# Fitting a minibinder to a TetR-type protein

The surface this binder covers is mostly helical, with a stretch rich in charged side chains, a short loop, and a patch of alanines and aromatic rings. It belongs to an HTH tetR-type domain-containing protein from Steroidobacteraceae. The binder has 63 residues and meets it with two helices joined by a loop. All structures and binding outcomes here are computed, not measured.

Target sequence: MARPIIASDEEILQAAHRVLDRRGPDAFSIAEVAAEAGLSRATIILRFRSTSALKLTLLTQVVQHFAAAIAQVPKPKGGDGLLHIAAFIGTHLHSRESSAKFFARYNANLQDPELTDLEHKRGKILLDAISAVMPKVAIEHDAAVRAFLSQLTGNIIAWLATDDQDSRRYLVLRTRDWLQLAGIRFSEELVKEFTAGSTAPIKKTSASTPARSAPRAKRRSN

Starting binder: MTREEIKAERDYLIAQLERVKRDFKKDEKESGDGMSGDLLFSYIFHIPELEKKIEKLEEKLAQ

Predicted starting complex, target first:
């Protein structure tokens, strides 16, 4: 008998991503994923065993996607590498609504012992990227890496309290301010590039990414 | 894997790719800039993965 065509794990996980995005972590269920995928609840349970196991697999994929995305970010040593990382984070958290979704899921995951280790892994991926580009500075390397992360996360929170609609522009400008304070050299041309009419979420930066355009963000008129 | 099984898998993946692209376009239109980064990344990585799998099967059919 020829092998029947059955839904792949990736098909189910894509449906799960859509459900999580629209319903949030509290309303996430196997029933909703099954409806979205056009599959029975029994099919989802056979493949993933439980809601908890599906959440674990989903967050594992989220962390893998984050790692793959940040690996594509240009990482010149020094201030320009740090600016690229800030621009990437600002693009990832590109609106108040997308940021609210991130923080709701992040908070829920930290309250779940099975998911906490994966959120710590996501954080370490970011710290390692910062560490790889951090230049020599007046303080110990790991302290400088932590200080950079602190200004980045603090400025995400600060941005949420502003009228500014462009998180990437905000984070890049605040990171430039921090680099000046820290005595780290950077390219003003790169700052201008990241802040000039910035609107597109995640842009293609290498041949290893698809040739598709990223979703369009709204642009400020100038 | 027989030639007919390869063709059936390719046709399935083509249909799935079309669905994923349609869902992505729908989410862009309906959510605008409100789509989470996690959902956006799921599309950005899933679509080329499907395209690569389809290309591999098409290469097998060309042999």
């Amino acid at each position: 008998m020829a092998r029947p065509i059955i839904a792949s794990d990736e098909e189910i996980l894509q449906a799960a991503h859509r459900v999580l995005d629209r319903r949030g972590p509290d309303a996430f269920s196997i029933a909703e994923v099954a409806a979205e995928a056009g599959l029975s609840r029994a099919t989802i349970i056979l493949r993933f065993r439980s809601t908890s196991a599906l959440k674990l697999t989903l967050l594992t994929q989220v962390v893998q996607h984050f790692a793959a995305a940040i690996a594509q970010v240009p990482k010149p040593k020094g201030g320009d590498g740090l600016l690229h990382i800030a621009a990437f984070i600002g693009t990832h958290l590109h609106s108040r609504e997308s940021s609210a979704k991130f923080f709701a899921r992040y908070n829920a995951n930290l309250q779940d012992p099975e998911l906490t280790d994966l959120e710590h892994k996501r954080g370490k991926i970011l710290l390692d990227a910062i560490s790889a580009v951090m230049p020599k500075v007046a303080i110990e390397h790991d302290a400088a890496v932590r200080a950079f992360l602190s200004q980045l996360t603090g400025n995400i929170i600060a941005w949420l309290a502003t009228d500014d609609q462009d998180s990437r522009r905000y984070l890049v400008l605040r990171t430039r301010d921090w680099l000046q304070l820290a005595g780290i050299r950077f390219s003003e041309e790169l700052v201008k590039e990241f802040t000039a009419g910035s609107t597109a979420p995640i842009k293609k930066t290498s041949a290893s990414t698809p040739a598709r355009s990223a979703p369009r963000a709204k642009r400020r008129s100038n | 894997m027989t030639r007919e099984e390869i063709k059936a898998e390719r046709d399935y993946l083509i249909a799935q790719l079309e669905r994923v692209k349609r869902d992505f376009k729908k989410d862009e239109k309906e959510s605008g800039d409100g789509m989470s980064g996690d959902l956006l990344f799921s599309y950005i990585f899933h679509i080329p993965e499907l395209e690569k799998k389809i290309e591999k099967l098409e290469e097998k059919l060309a042999q």

Each round makes changes to the current lead, the best binder so far.

## Where the two helices meet the target

Round 1 makes L40D and Y43H, and predicted binding falls sharply. In the starting binder, Leu40 rests against the target's Ile202, while Tyr43 touches the target's Gln14 and hydrogen-bonds to its Arg18. The variant has no reliable pose. A charge replacing a hydrophobic contact could hurt, as could losing the tyrosine hydroxyl.

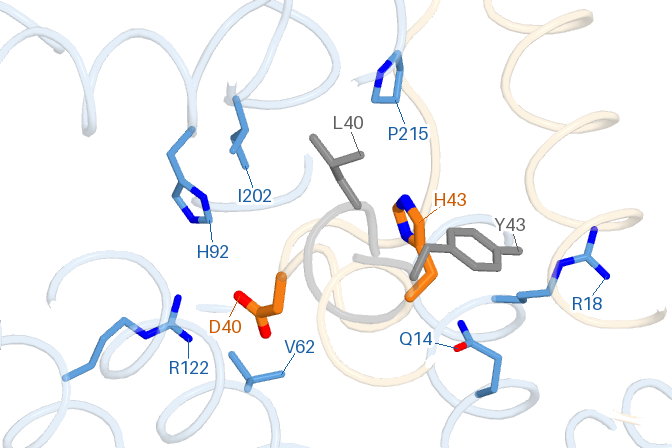
L40D and Y43H overlaid on the earlier pose near target Gln14, Arg18 and Ile202, with old side chains gray, new ones orange and target residues blue. Only one of the repeated predictions is pictured each time, with dashes for its possible hydrogen bonds; the description keeps to bonds found in a majority of the models.

In round 2, the computed outcome of D27M and E28W is a large loss of binding. The binder's Asp27 forms a salt bridge with target Arg18, which methionine can only lean against. Its Glu28 has no lasting partner, and tryptophan merely grazes target Arg212. The pose moves, and the added bulk seems a poor trade for a charge pair.

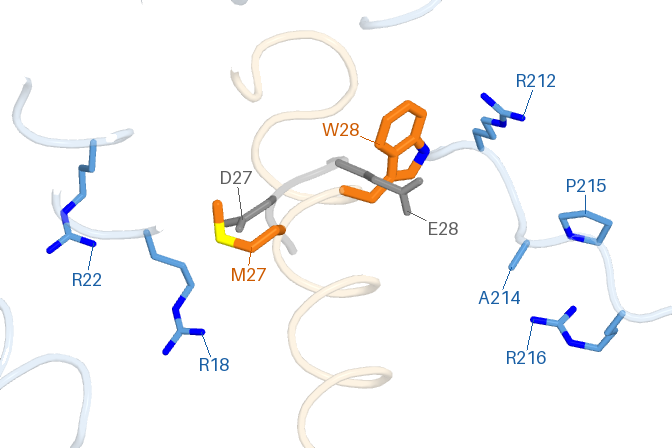
D27M and E28W near target Arg18, Arg22 and Arg212.

With G37E and I44E in round 3, modelled binding is worse than the current lead's. The binder's new Glu37 presses on target His92, which glycine only brushes, but its positions 40 and 44 both lose target Ile202 as the pose shifts. Glutamate probably cannot stand in for isoleucine at this hydrophobic contact.

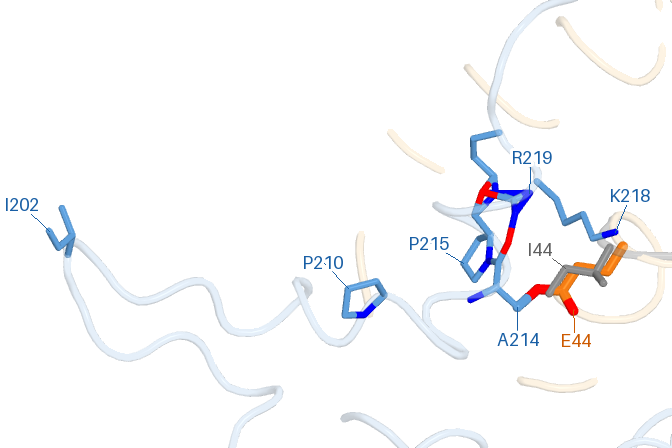
I44E with target Ile202, Pro210 and Pro215.

Round 4's Y12V and I47D are expected to lower affinity greatly. The binder's Tyr12 lies against target Ile5 and hydrogen-bonds to target Glu11, a bond valine's side chain cannot make. Its Ile47 has no steady target contact, so aspartate might instead unsettle the binder's own helix. With no dependable pose, both explanations are guesses.

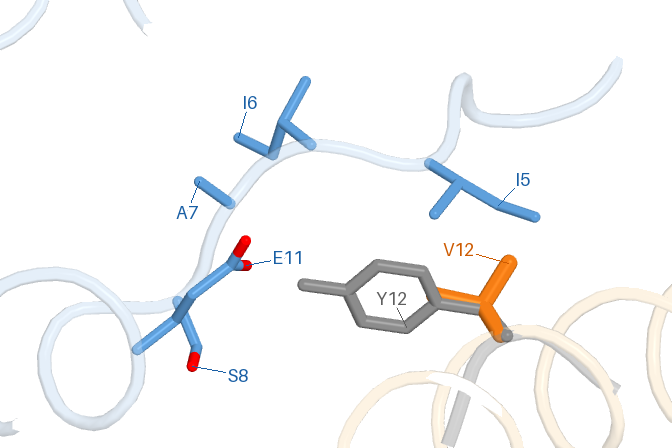
Y12V overlaid on the earlier pose beside target Ile5, Ser8 and Glu11.

Predicted binding after Q16T and H46S, in round 5, is reduced. The binder's Thr16 loses glutamine's contact with target Glu11. Its Ser46 keeps histidine's hydrogen bond to target Gln14 but gives up the ring's packing against that residue and target Glu10. The smaller side chains may cover too little surface. The starting binder remains the current lead.

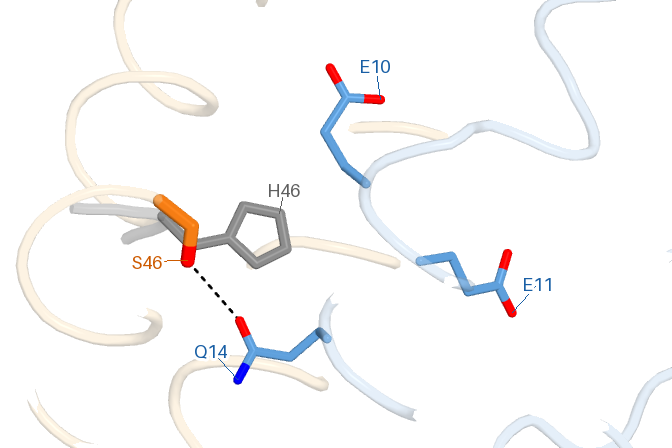
H46S beside target Glu10, Glu11 and Gln14.

## The binder's loop and its flanking helices

In round 6, the computed result of K29E and S31Q is a gain in binding. Binder position 29 has no steady target contact before or after. Neither does Ser31, but Gln31 hydrogen-bonds to the target's Asp21 and Lys101. A longer side chain whose amide both donates and accepts hydrogen bonds plausibly suits this acid and base, though neither change is tested alone. Both carry forward.

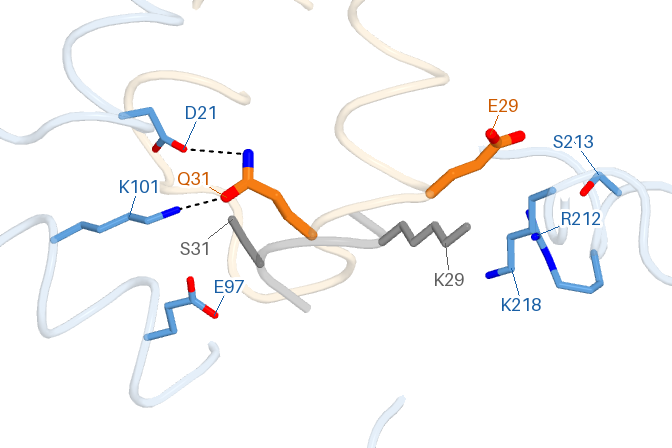
S31Q and K29E with target Asp21, Glu97 and Lys101.

Round 7 brings Q16E and D38E, and modelled binding is far worse than the current lead's. The binder's Glu16 hydrogen-bonds to target Ser8 but puts a negative charge beside target Glu11, where glutamine is neutral. Its Asp38 forms salt bridges with target Arg105 and Arg122, while Glu38 keeps only the second. The shifted pose also breaks binder Asp27's bridge to target Arg18. Repulsion and lost charge pairs may both contribute.

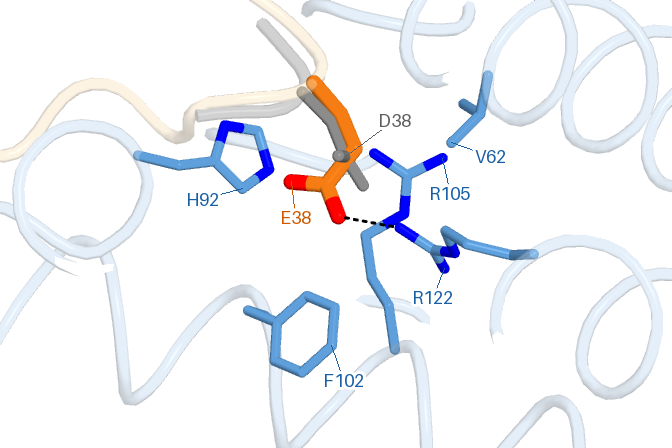
D38E among target Val62, Arg105 and Arg122.

In round 8, Q16E with F41L is predicted to lower affinity. The binder's Glu16 again sits near target Glu11, and its Asp27 again loses the salt bridge. Its Leu41 retains phenylalanine's contacts with target His65, Ala69 and His92 but misses Phe88. Two losses sharing Q16E cast suspicion on that charge without isolating it.

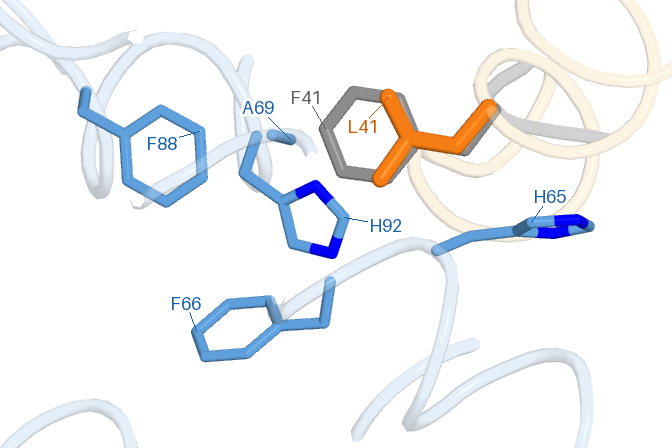
F41L facing target His65, Ala69, Phe88 and His92.

After round 9's D33Q and F45L, computed binding drops steeply. The binder's Asp33 nestles against target His94 and Ser95 with backbone hydrogen bonds to both, whereas Gln33 keeps only the bond to Ser95. Its Leu45 touches the same target residues as Phe45: His65, Ala68 and Ala69. Farther off, binder Tyr12 loses hydrogen bonds. A poorer loop fit may matter, but a cost from leucine cannot be excluded.

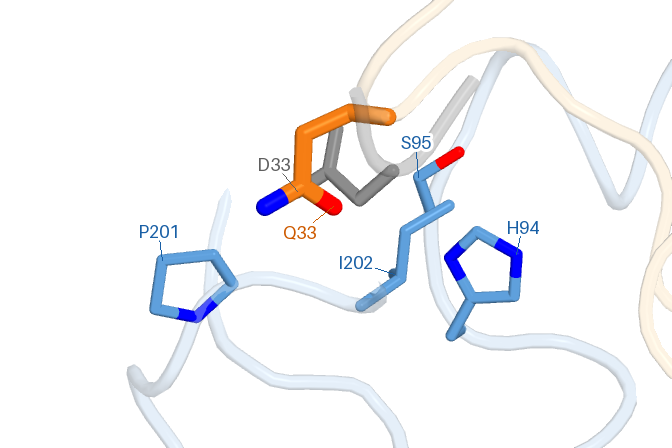
D33Q beside target His94 and Ser95.

The predicted outcome of D23N and D38E in round 10 is stronger binding. The binder's Asp23 pairs with target Arg18 but also sits near the like-charged target Glu36. Neutral Asn23 gives up the salt bridge and removes that repulsion. Binder Glu38 again keeps the bridge to target Arg122 and only packs against Arg105.

As the pose adjusts, binder Gln16 bonds to target Ser8 and binder Val20 meets target Glu11. Relief of repulsion may allow a better fit, and comparison with round 7 suggests that D38E's accompanying change matters. Both changes join the current lead.

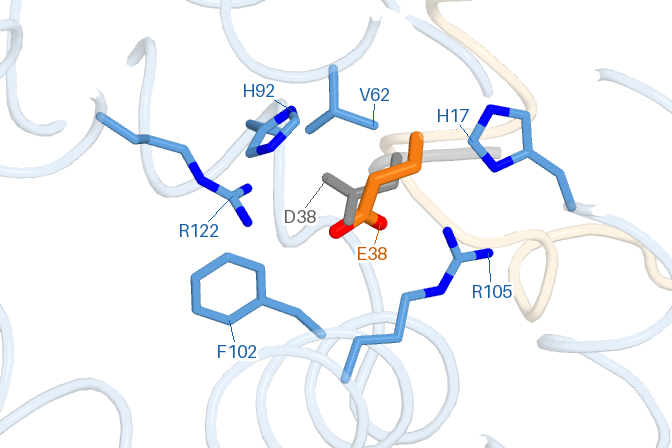
D38E with target His17, Val62, Arg105 and Arg122.

## The face of the second helix

With E28Q and F41L in round 11, modelled binding is on par with the current lead's. Binder position 28 loses only a faint touch on target Arg212, and Leu41 again misses target Phe88. That contact appears dispensable here, which adds to the suspicion of Q16E in round 8. Neither change is kept.

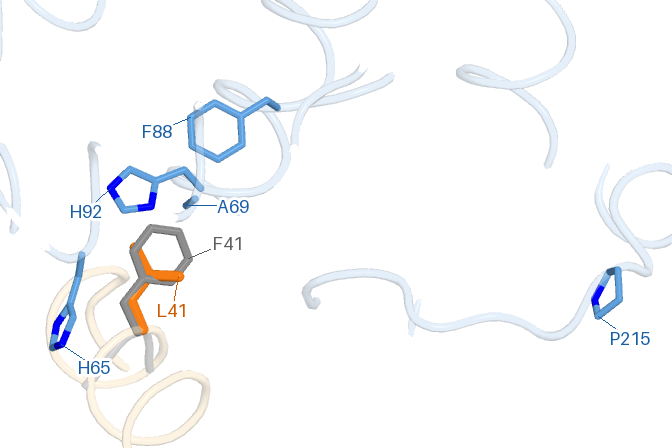
F41L with target His65, Ala69, Phe88 and His92.

Round 12's E38K and L39I are expected to weaken affinity substantially. Lysine at binder position 38 loses the salt bridge to target Arg122 and brings a positive charge close to target Arg105. Binder Ile39 keeps target His17 and Arg18 but loses leucine's contact with Gln14. The binder also loses hydrogen bonds to target Asp21. Charge reversal is a likely cause, although isoleucine's different branching may contribute.

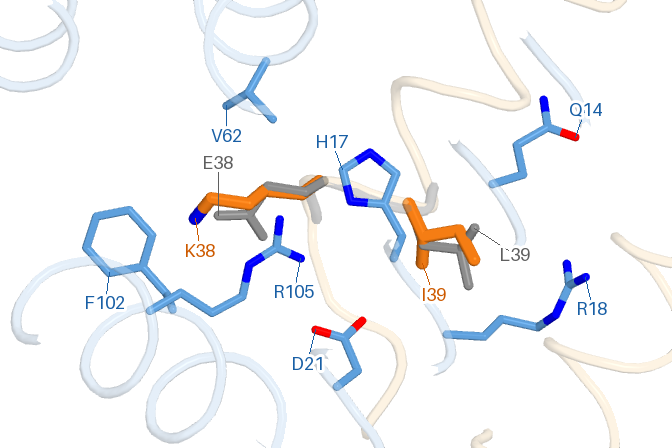
E38K and L39I near target Gln14, His17, Arg18 and Arg105.

In round 13, predicted binding after G34Q and F41R is reduced. The binder's Gln34 preserves glycine's backbone bond to target Lys101 and adds contact with target Glu97. Its Arg41 hydrogen-bonds to target His92 but abandons His65, Ala69 and Phe88. A charged side chain probably suits this patch less well than a hydrophobic one.

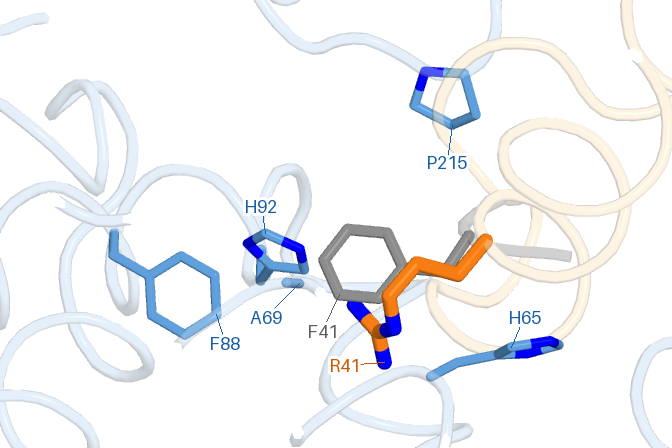
F41R among target His65, Ala69, Phe88 and His92.

Round 14 tries F41Y and F45M, and the computed outcome is no real change in binding. The binder's Tyr41 holds target Ala69 and His92 while losing His65 and Phe88. Its Met45 covers the same residues as Phe45. The patch seems to accept several largely hydrophobic shapes, and the current lead stays.

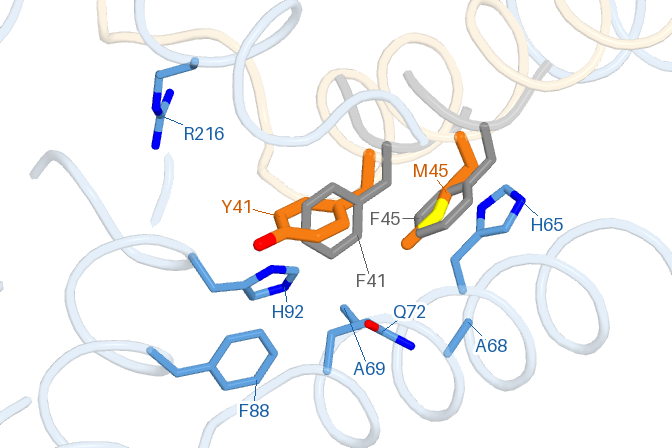
F41Y and F45M beside target His65, Ala68, Ala69 and His92.

After F41W and Y43V in round 15, modelled binding is far worse than the current lead's. No trustworthy pose emerges to explain why. Tryptophan may be too large for the site of binder Phe41, and valine cannot reproduce binder Tyr43's hydrogen bond to target Arg18. Neither change is kept.

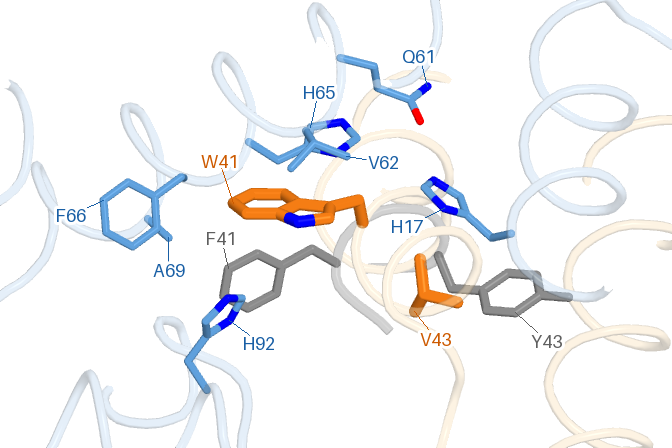
F41W and Y43V overlaid on the earlier pose near target His17, His65, Ala69 and His92.

## The interface as a whole

The best design comes from round 10 and carries D23N, K29E, S31Q and D38E. Its predicted binding is far better than the starting binder's, and its interface is modelled with confidence.

Final binder: MTREEIKAERDYLIAQLERVKRNFKKDEEEQGDGMSGELLFSYIFHIPELEKKIEKLEEKLAQ

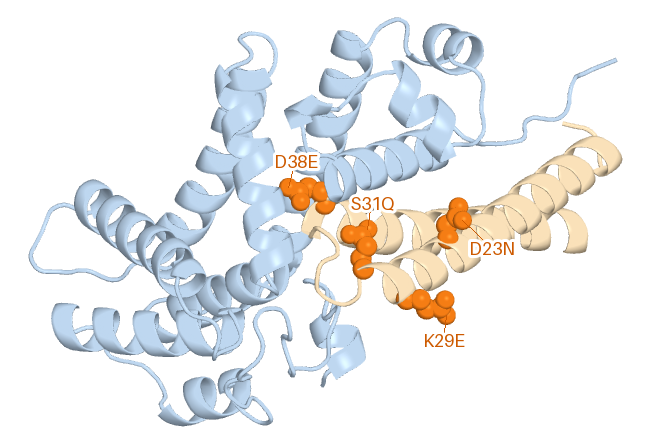
The final complex, with the target pale blue, the binder pale orange and side chains that differ from the start as orange spheres.

On the binder's first helix, the predictions favor polar groups matched to the target's charges: Arg19 opposite target Glu11, Asp27 opposite target Arg18, and Gln31 reaching target Asp21 and Lys101. Neutral amides appear preferable at binder positions 16 and 23, where acids meet like charges. In the binder's loop, they favor keeping Asp33 and the backbone bonds to target His94, Ser95 and Lys101.

On the second helix, they favor an acid at 38 facing target Arg122, along with the contacts of binder Leu39, Tyr43 and His46 around target Gln14. Binder positions 41 and 45 suit hydrophobic side chains. Phenylalanine serves at both, with leucine or tyrosine apparently tolerated at 41 and methionine at 45.

The predictions discourage a positive charge at binder position 38 or 41, tryptophan at 41, acids at 40, 44 or 47, and replacing Tyr12 or Tyr43 with smaller residues. Because every round pairs two changes, each of these single-position preferences remains an inference.